Student: A phenylalanine on a target helix sits amid this site, with a leucine and several charged residues nearby. The target is a bacterial host attachment protein: MKKTAGLWIDHRKAVIVVVSDKGEETKVIESKVEKQSAQSAGEPSTSPYESHMVPADDILQRKFTDQLNSYYDEVISLIRNAEAILIFGPGEAKGELKKRLERDKLDGLIEAVETVDDMTDRQIAAKVRGYFQK

The starting minibinder has two helices: HFEREEIEDMAVNFMIENYEELYAQIRRRMRRERGPEADEEELQRDVHREHYRELERRFREYLRRLQ

This is the structural model for those sequences.
């Protein structure tokens, strides 16, 4: 079955629309760190945090970058089997995703990378359908 | 109140939530200050550097206010 994909992406989320002979599917991937099921650690409400518990600046920047890269890899796992990909979004995330696709040698799938403003999920799906159906 | 790992997760999520708007504000300001003939690569490096510095500063201030 021939499969195409398009996605709206920024640093907070990617809305991915996959179109195939079986129809259209939408998936949303969020970049935020989710609390784990084992976060049942209580509330030690008597001890305030201390300012030196904040990691050094380069550690925070590295963890943020690692989180974004993990998010991009999750997005890529959903689109790597498509035969063509449309990428769009308002800011820098679309270019960062493109660079990561290039690292993975998947940039040949990319039909276009377009700058757009915020869109509703319905608008995103319509854009992807219109692009691949002409 | 918070373990180190919790503070790291809070910082990452804070940066995610505040990234786009702050980046755009800093870029608009620097573009305005430098004019239309400014070197784009130098501008982007400077915006990026100031953006991360400001995100971290705001996160540290946010944590201070939780006490």
């Amino acid at each position: 079955m021939k499969k195409t994909a398009g996605l709206w992406i920024d640093h907070r989320k990617a809305v991915i629309v996959v179109v195939s002979d079986k129809g259209e599917e939408t998936k949303v991937i969020e970049s935020k760190v989710e609390k784990q099921s084992a976060q049942s650690a209580g509330e030690p409400s008597t001890s305030p945090y201390e300012s030196h518990m904040v990691p050094a600046d380069d550690i925070l920047q590295r963890k943020f970058t690692d989180q974004l890269n993990s998010y991009y890899d999750e997005v890529i796992s959903l689109i790597r089997n498509a035969e063509a990909i449309l990428i769009f979004g308002p800011g820098e995330a679309k270019g960062e995703l493109k660079k990561r696709l290039e690292r993975d040698k998947l940039d040949g799938l990319i039909e276009a990378v377009e700058t757009v403003d915020d869109m509703t999920d319905r608008q995103i799906a319509a854009k992807v359908r219109g692009y691949f159906q002409k | 109140h918070f373990e180190r790992e919790e503070i790291e997760d809070m910082a990452v999520n804070f940066m995610i939530e505040n990234y786009e708007e702050l980046y755009a504000q800093i870029r608009r300001r620097m573009r305005r200050e430098r004019g239309p003939e400014a070197d784009e690569e130098e501008l982007q490096r400077d915006v990026h550097r100031e953006h991360y510095r400001e995100l971290e500063r705001r996160f540290r201030e946010y944590l201070r206010r939780l006490q």

Tutor: Every structure and effect we discuss is predicted, with no binding measurements involved. The residue you mean is target Phe64. All replacements are in the binder, and each trial is built on and compared with the best design so far, the reference.

Student: Binder Glu56 lies against target Asp57. How's binding affected by glutamate 56 to asparagine?

Tutor: Very positively, in the prediction, and this becomes the reference. Asn56 still touches Asp57, so removing the repulsion between two negative charges probably explains the gain.

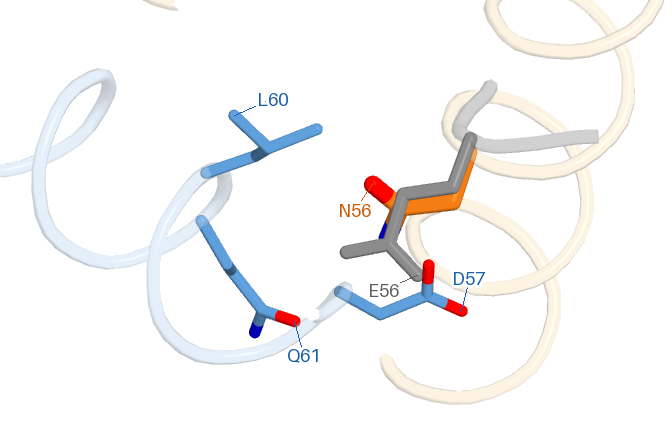
Glutamate 56 (gray) to asparagine (orange), with target Asp57, Leu60 and Gln61 (blue). In every panel, a dashed line is a polar contact in that particular model; the text goes by what most predictions agree on, which may be fewer bonds.

Student: Evaluate glutamate 3 to serine, in the loop touching target Pro44.

Tutor: There's no discernible effect on predicted affinity, so the reference stays. Ser3 has no lasting contact, suggesting the old one matters little.

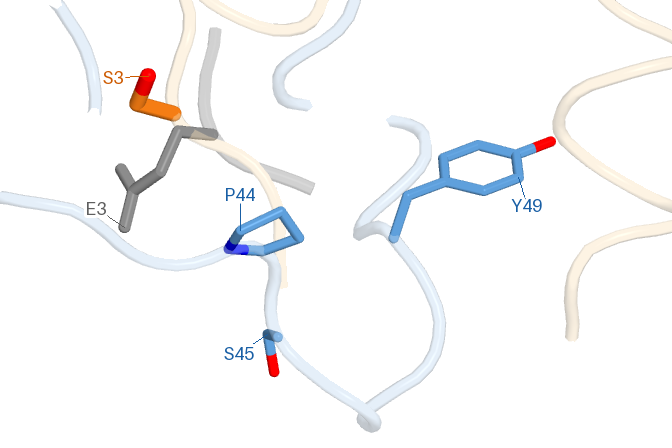
Glutamate 3 to serine, with target Pro44, Ser45 and Tyr49.

Student: Binder Ile16 meets target Arg12, Ser31, Lys32 and Phe64. Where does isoleucine 16 to tyrosine stand?

Tutor: Far behind the reference, as computed. The variant can't be placed reliably, so its contacts are unknown. The ring may be too bulky here.

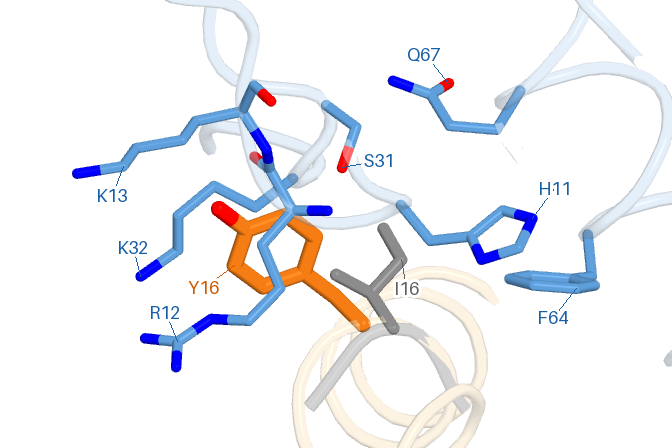
Isoleucine 16 to tyrosine, overlaid on the earlier pose, with target Arg12, Ser31 and Phe64.

Student: Binder Phe2 grazes target Tyr49. Would phenylalanine 2 to leucine make a poorer binder?

Tutor: No, it's predicted to be about as good, and isn't kept. Leu2 rests against that tyrosine, as does binder Leu63, apparently to little benefit.

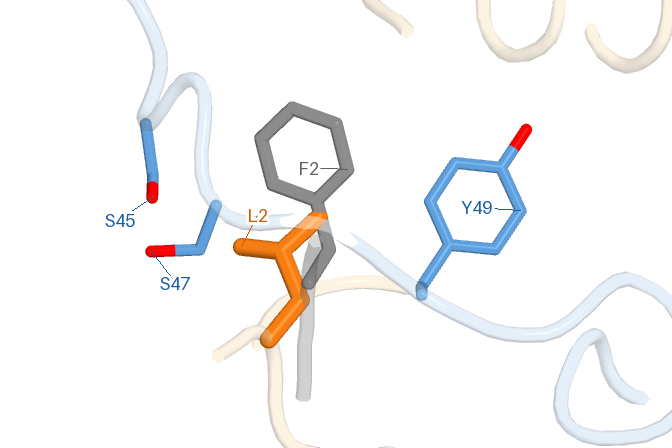
Phenylalanine 2 to leucine, with target Ser45, Ser47 and Tyr49.

Student: Binder Val12 touches target Val33, Lys63, Phe64 and Gln67. Binder Glu20 hydrogen-bonds to target His11, and binder Arg60 pairs with target Asp57. How's binding affected by valine 12 to glutamine, glutamate 20 to histidine and arginine 60 to serine together?

Tutor: Very negatively, by prediction. No dependable arrangement emerges, and no single replacement can be blamed.

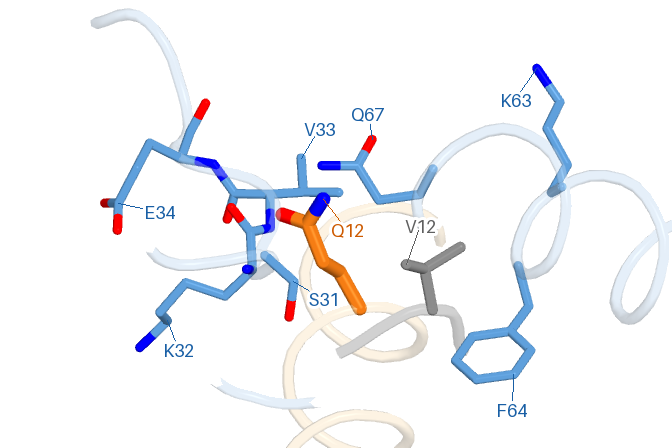
Valine 12 to glutamine, overlaid on the earlier pose, with target Val33, Lys63 and Phe64.

Student: Besides holding target His11, binder Glu20 sits near target Asp10. Evaluate glutamate 20 to aspartate.

Tutor: Predicted affinity increases, giving a new reference. Asp20 keeps the hydrogen bonds and the like-charged neighbour. The binder shifts, its Tyr52 leaving target Phe64 for Asp57 and Asp58. Perhaps the shorter side chain seats it better.

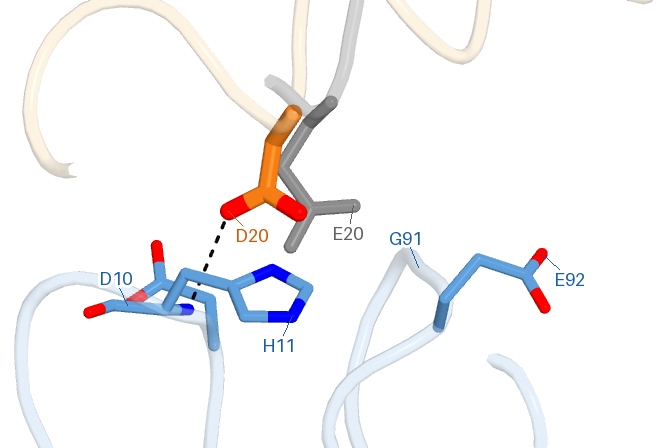
Glutamate 20 to aspartate, with target Asp10 and His11.

Student: Binder Glu8 and Arg60 form salt bridges with target Lys63 and Asp57, while binder Tyr19 lies against target His11 and Phe64. Where does combining glutamate 8 to aspartate, tyrosine 19 to serine and arginine 60 to phenylalanine leave us?

Tutor: Far behind the reference in modelled binding. In a shifted pose, Asp8 keeps its bridge, Ser19 hydrogen-bonds to His11 but loses Phe64, and Phe60 finds no stable partner. The lost packing and charge pairing may both contribute.

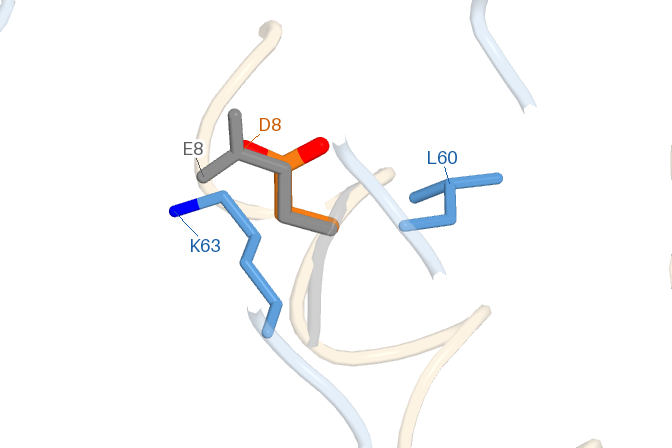
Glutamate 8 to aspartate, the old binder overlaid on the new pose, with target Leu60 and Lys63.

Student: Suppose only that ring beside target His11 and Phe64 changes, tyrosine 19 to arginine. Is the binder poorer?

Tutor: Yes, it's predicted to be much poorer, with no trustworthy placement. A flexible, charged chain probably can't reproduce the ring's packing.

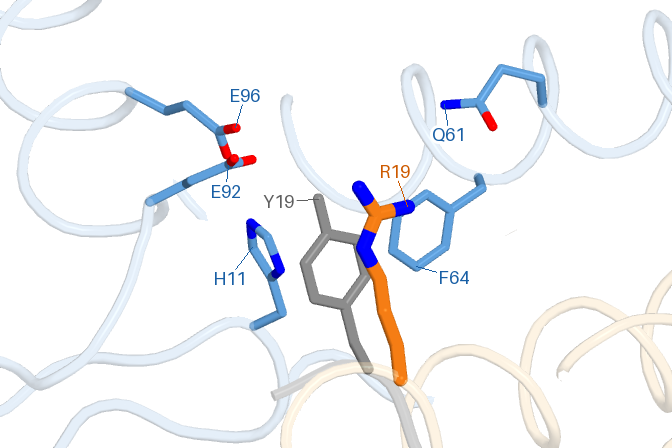
Tyrosine 19 to arginine, with target His11, Phe64 and Glu92.

Student: Binder Glu8 pairs with target Lys63, binder Ala11 touches target Leu60, and binder Asn13 hydrogen-bonds to target Val33's backbone. How's binding affected by glutamate 8 to isoleucine, alanine 11 to glycine and asparagine 13 to aspartate?

Tutor: Negatively, as modelled. Ile8 reaches Leu60, but Gly11 hardly does, and the salt bridge and backbone bond disappear. Either loss could matter, and glycine may also loosen the helix.

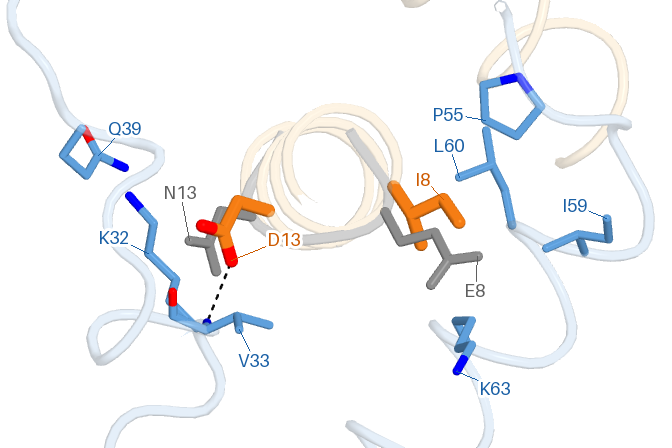
Glutamate 8 to isoleucine and asparagine 13 to aspartate, with target Lys32, Val33, Leu60 and Lys63.

Student: Binder His48 has no consistent target partner. Evaluate histidine 48 to arginine.

Tutor: Computed affinity is essentially unchanged, so the reference stays. Arg48 only brushes target Glu92, presumably too lightly to help.

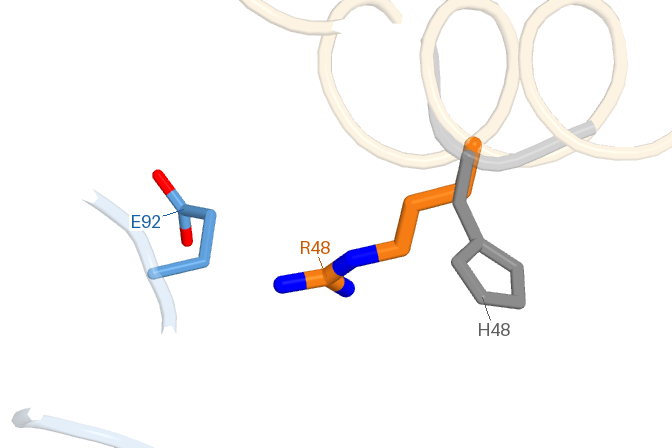
Histidine 48 to arginine, with target Glu92.

Student: Binder His51 also lacks a partner, while binder Asn56 touches target Asp57. Where does histidine 48 to arginine stand when joined by histidine 51 to valine and asparagine 56 to phenylalanine?

Tutor: Ahead of the reference in predicted binding, and all three carry forward. Arg48 forms a salt bridge with target Glu92, which binder Tyr19 now hydrogen-bonds to. Phe56 covers target Asp57, Leu60 and Gln61, while Val51 stays unengaged. Both packing and charge pairing plausibly help, but neither is isolated.

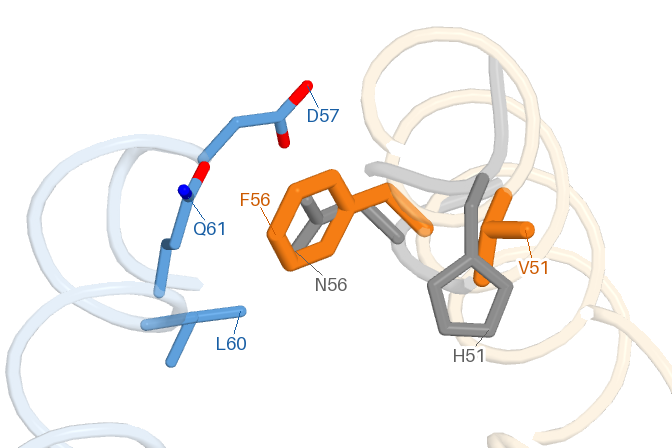
Asparagine 56 to phenylalanine and histidine 51 to valine, with target Asp57, Leu60 and Gln61.

Student: Binder Phe2 now has no regular contact. Would phenylalanine 2 to leucine make this reference poorer?

Tutor: No, expected binding is about the same, and Phe2 stays. Leu2 again meets target Tyr49, which seems to add little.

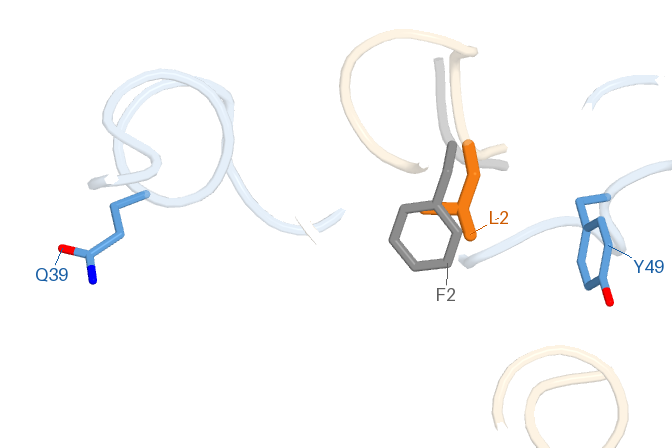
Phenylalanine 2 to leucine, with target Gln39 and Tyr49.

Student: How's binding affected by valine 12 to threonine, amid target Val33, Lys63, Phe64 and Gln67?

Tutor: It isn't, really, in the prediction, so valine stays. Thr12 keeps those neighbours except Lys63, probably because it shares valine's branched shape.

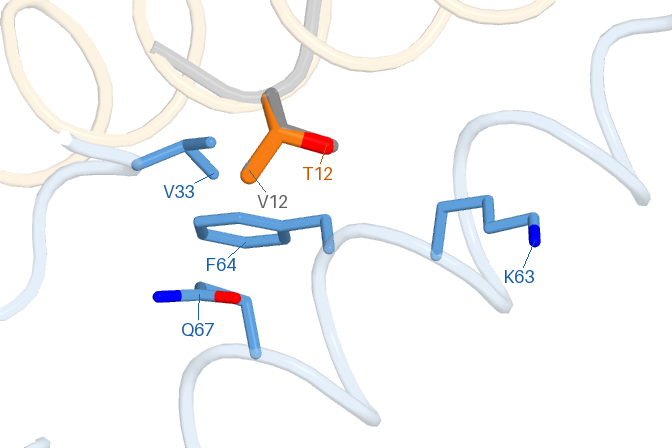
Valine 12 to threonine, with target Val33, Lys63, Phe64 and Gln67.

Student: Binder Phe2 is unengaged, binder Asp9 touches target Val33, and binder Ile16 meets target Arg12, Ser31 and Phe64. Evaluate phenylalanine 2 to asparagine, aspartate 9 to glutamate and isoleucine 16 to phenylalanine.

Tutor: Predicted affinity decreases. Asn2 and Glu9 behave like their predecessors. Phe16 leaves Arg12 and reaches target Lys32, Gln67 and Leu68, while binder Val12 loses target Val33. Crowding would fit the earlier tyrosine result, though this trial can't establish it.

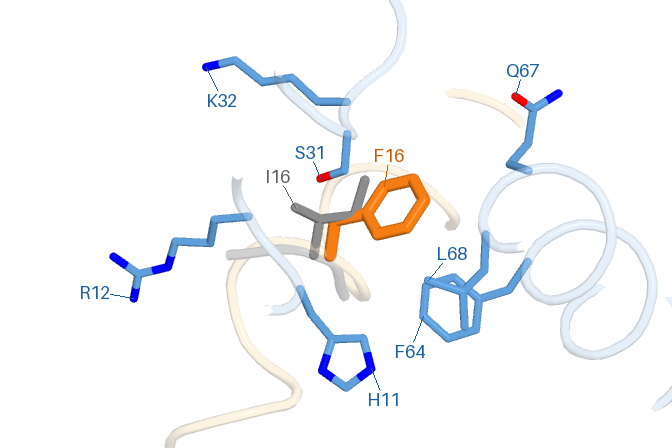
Isoleucine 16 to phenylalanine, with target Arg12, Phe64, Gln67 and Leu68.

Student: Binder Glu6 touches target Ser37. Where does glutamate 6 to valine stand?

Tutor: Level with the reference, as computed, and it isn't kept. Val6 touches target Gln39 instead, seemingly an even trade.

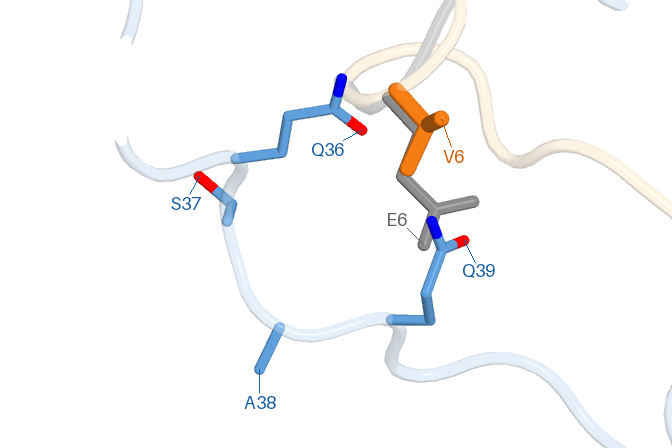
Glutamate 6 to valine, with target Ser37 and Gln39.

Student: Binder Arg4 touches target Pro55, binder Tyr19 engages target His11, Phe64 and Glu92, and binder Phe56 covers target Asp57, Leu60 and Gln61. Would arginine 4 to glutamate, tyrosine 19 to glutamine and phenylalanine 56 to tyrosine make a poorer binder?

Tutor: Yes, a far poorer one by prediction. Glu4 scarcely reaches Pro55, though Tyr56 bonds to its backbone. Gln19 retains His11 and Phe64, but both it and binder Arg48 lose target Glu92. That loss may contribute, but the replacements can't be separated.

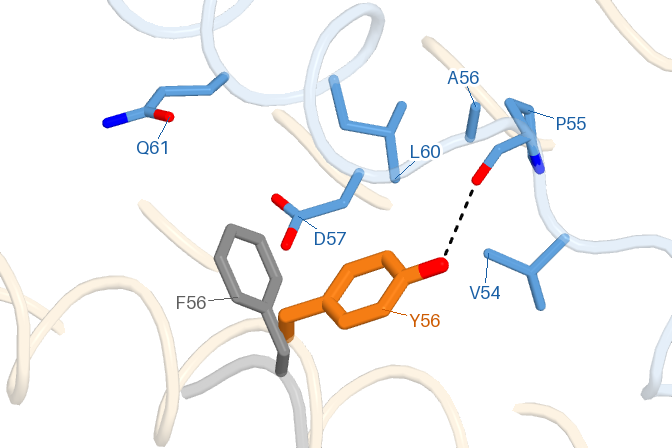
Phenylalanine 56 to tyrosine, with target Val54, Pro55, Asp57 and Leu60.

Student: Binder Arg60 has its salt bridge to target Asp57. How's binding affected by arginine 60 to tyrosine?

Tutor: Hardly at all, as modelled, so arginine stays. Tyr60 hydrogen-bonds to target Asp57 and the Pro55 backbone, and lies against target Val54 and Leu60, which probably compensates.

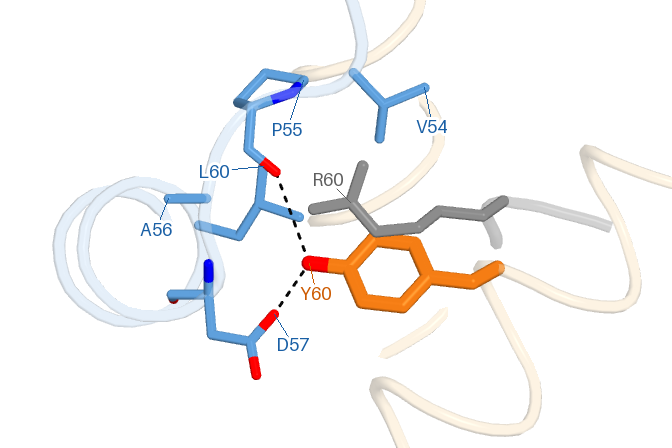
Arginine 60 to tyrosine, with target Val54, Pro55, Asp57 and Leu60.

Student: Alongside that bridge, binder Asp20 holds target His11, and binder Tyr52 meets target Gln61 and Phe64. Evaluate aspartate 20 to leucine, tyrosine 52 to leucine and arginine 60 to histidine.

Tutor: Computed affinity decreases. Leu20 gives up His11 for target Pro90, Leu52 keeps only Gln61, and His60 offers Asp57 a hydrogen bond in place of the bridge. Any of these could be costly.

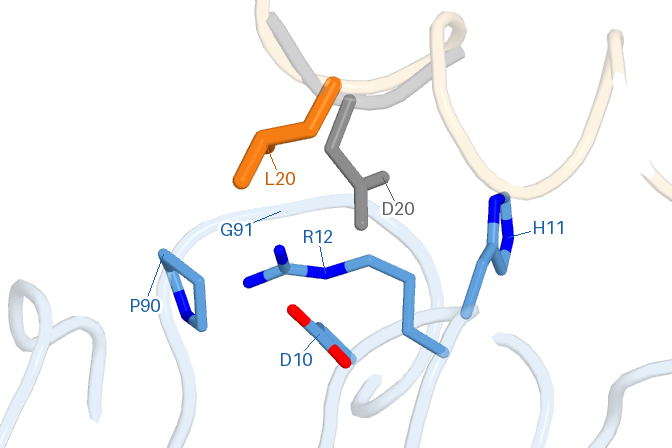
Aspartate 20 to leucine, with target Asp10, His11 and Pro90.

Student: Which design is best overall?

Tutor: The one carrying Asp20, Arg48, Val51 and Phe56, predicted to bind far better than the start: HFEREEIEDMAVNFMIENYDELYAQIRRRMRRERGPEADEEELQRDVRREVYRELFRRFREYLRRLQ

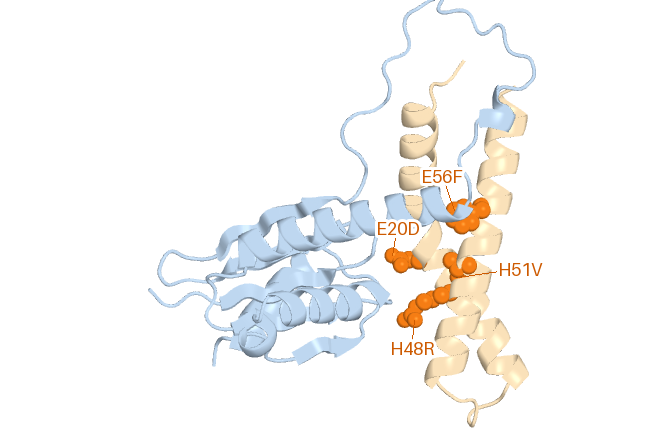
The final complex, target pale blue and binder pale orange, with side chains that differ from the start as orange spheres.

Student: What does this target want from a binder?

Tutor: The predictions favor nonpolar cover over target Leu60 and Phe64, supplied by binder Ala11, Val12, Met15, Ile16, Tyr19, Tyr52, Phe56 and Phe59. Compact, branched side chains suit binder positions 12 and 16, tyrosine suits 19, and an uncharged residue suits 56.

Around that core, they favor binder Asp20 hydrogen-bonding to target His11, and arginine or tyrosine at binder position 60 engaging target Asp57. The favored design also pairs binder Glu8 with target Lys63 and binder Arg48 with target Glu92, although Arg48 alone brings no gain. Binder positions 2, 3 and 6 look tolerant. The predictions argue against a negative charge at binder position 56, a bulky ring at 16, and giving up the tyrosine at 19.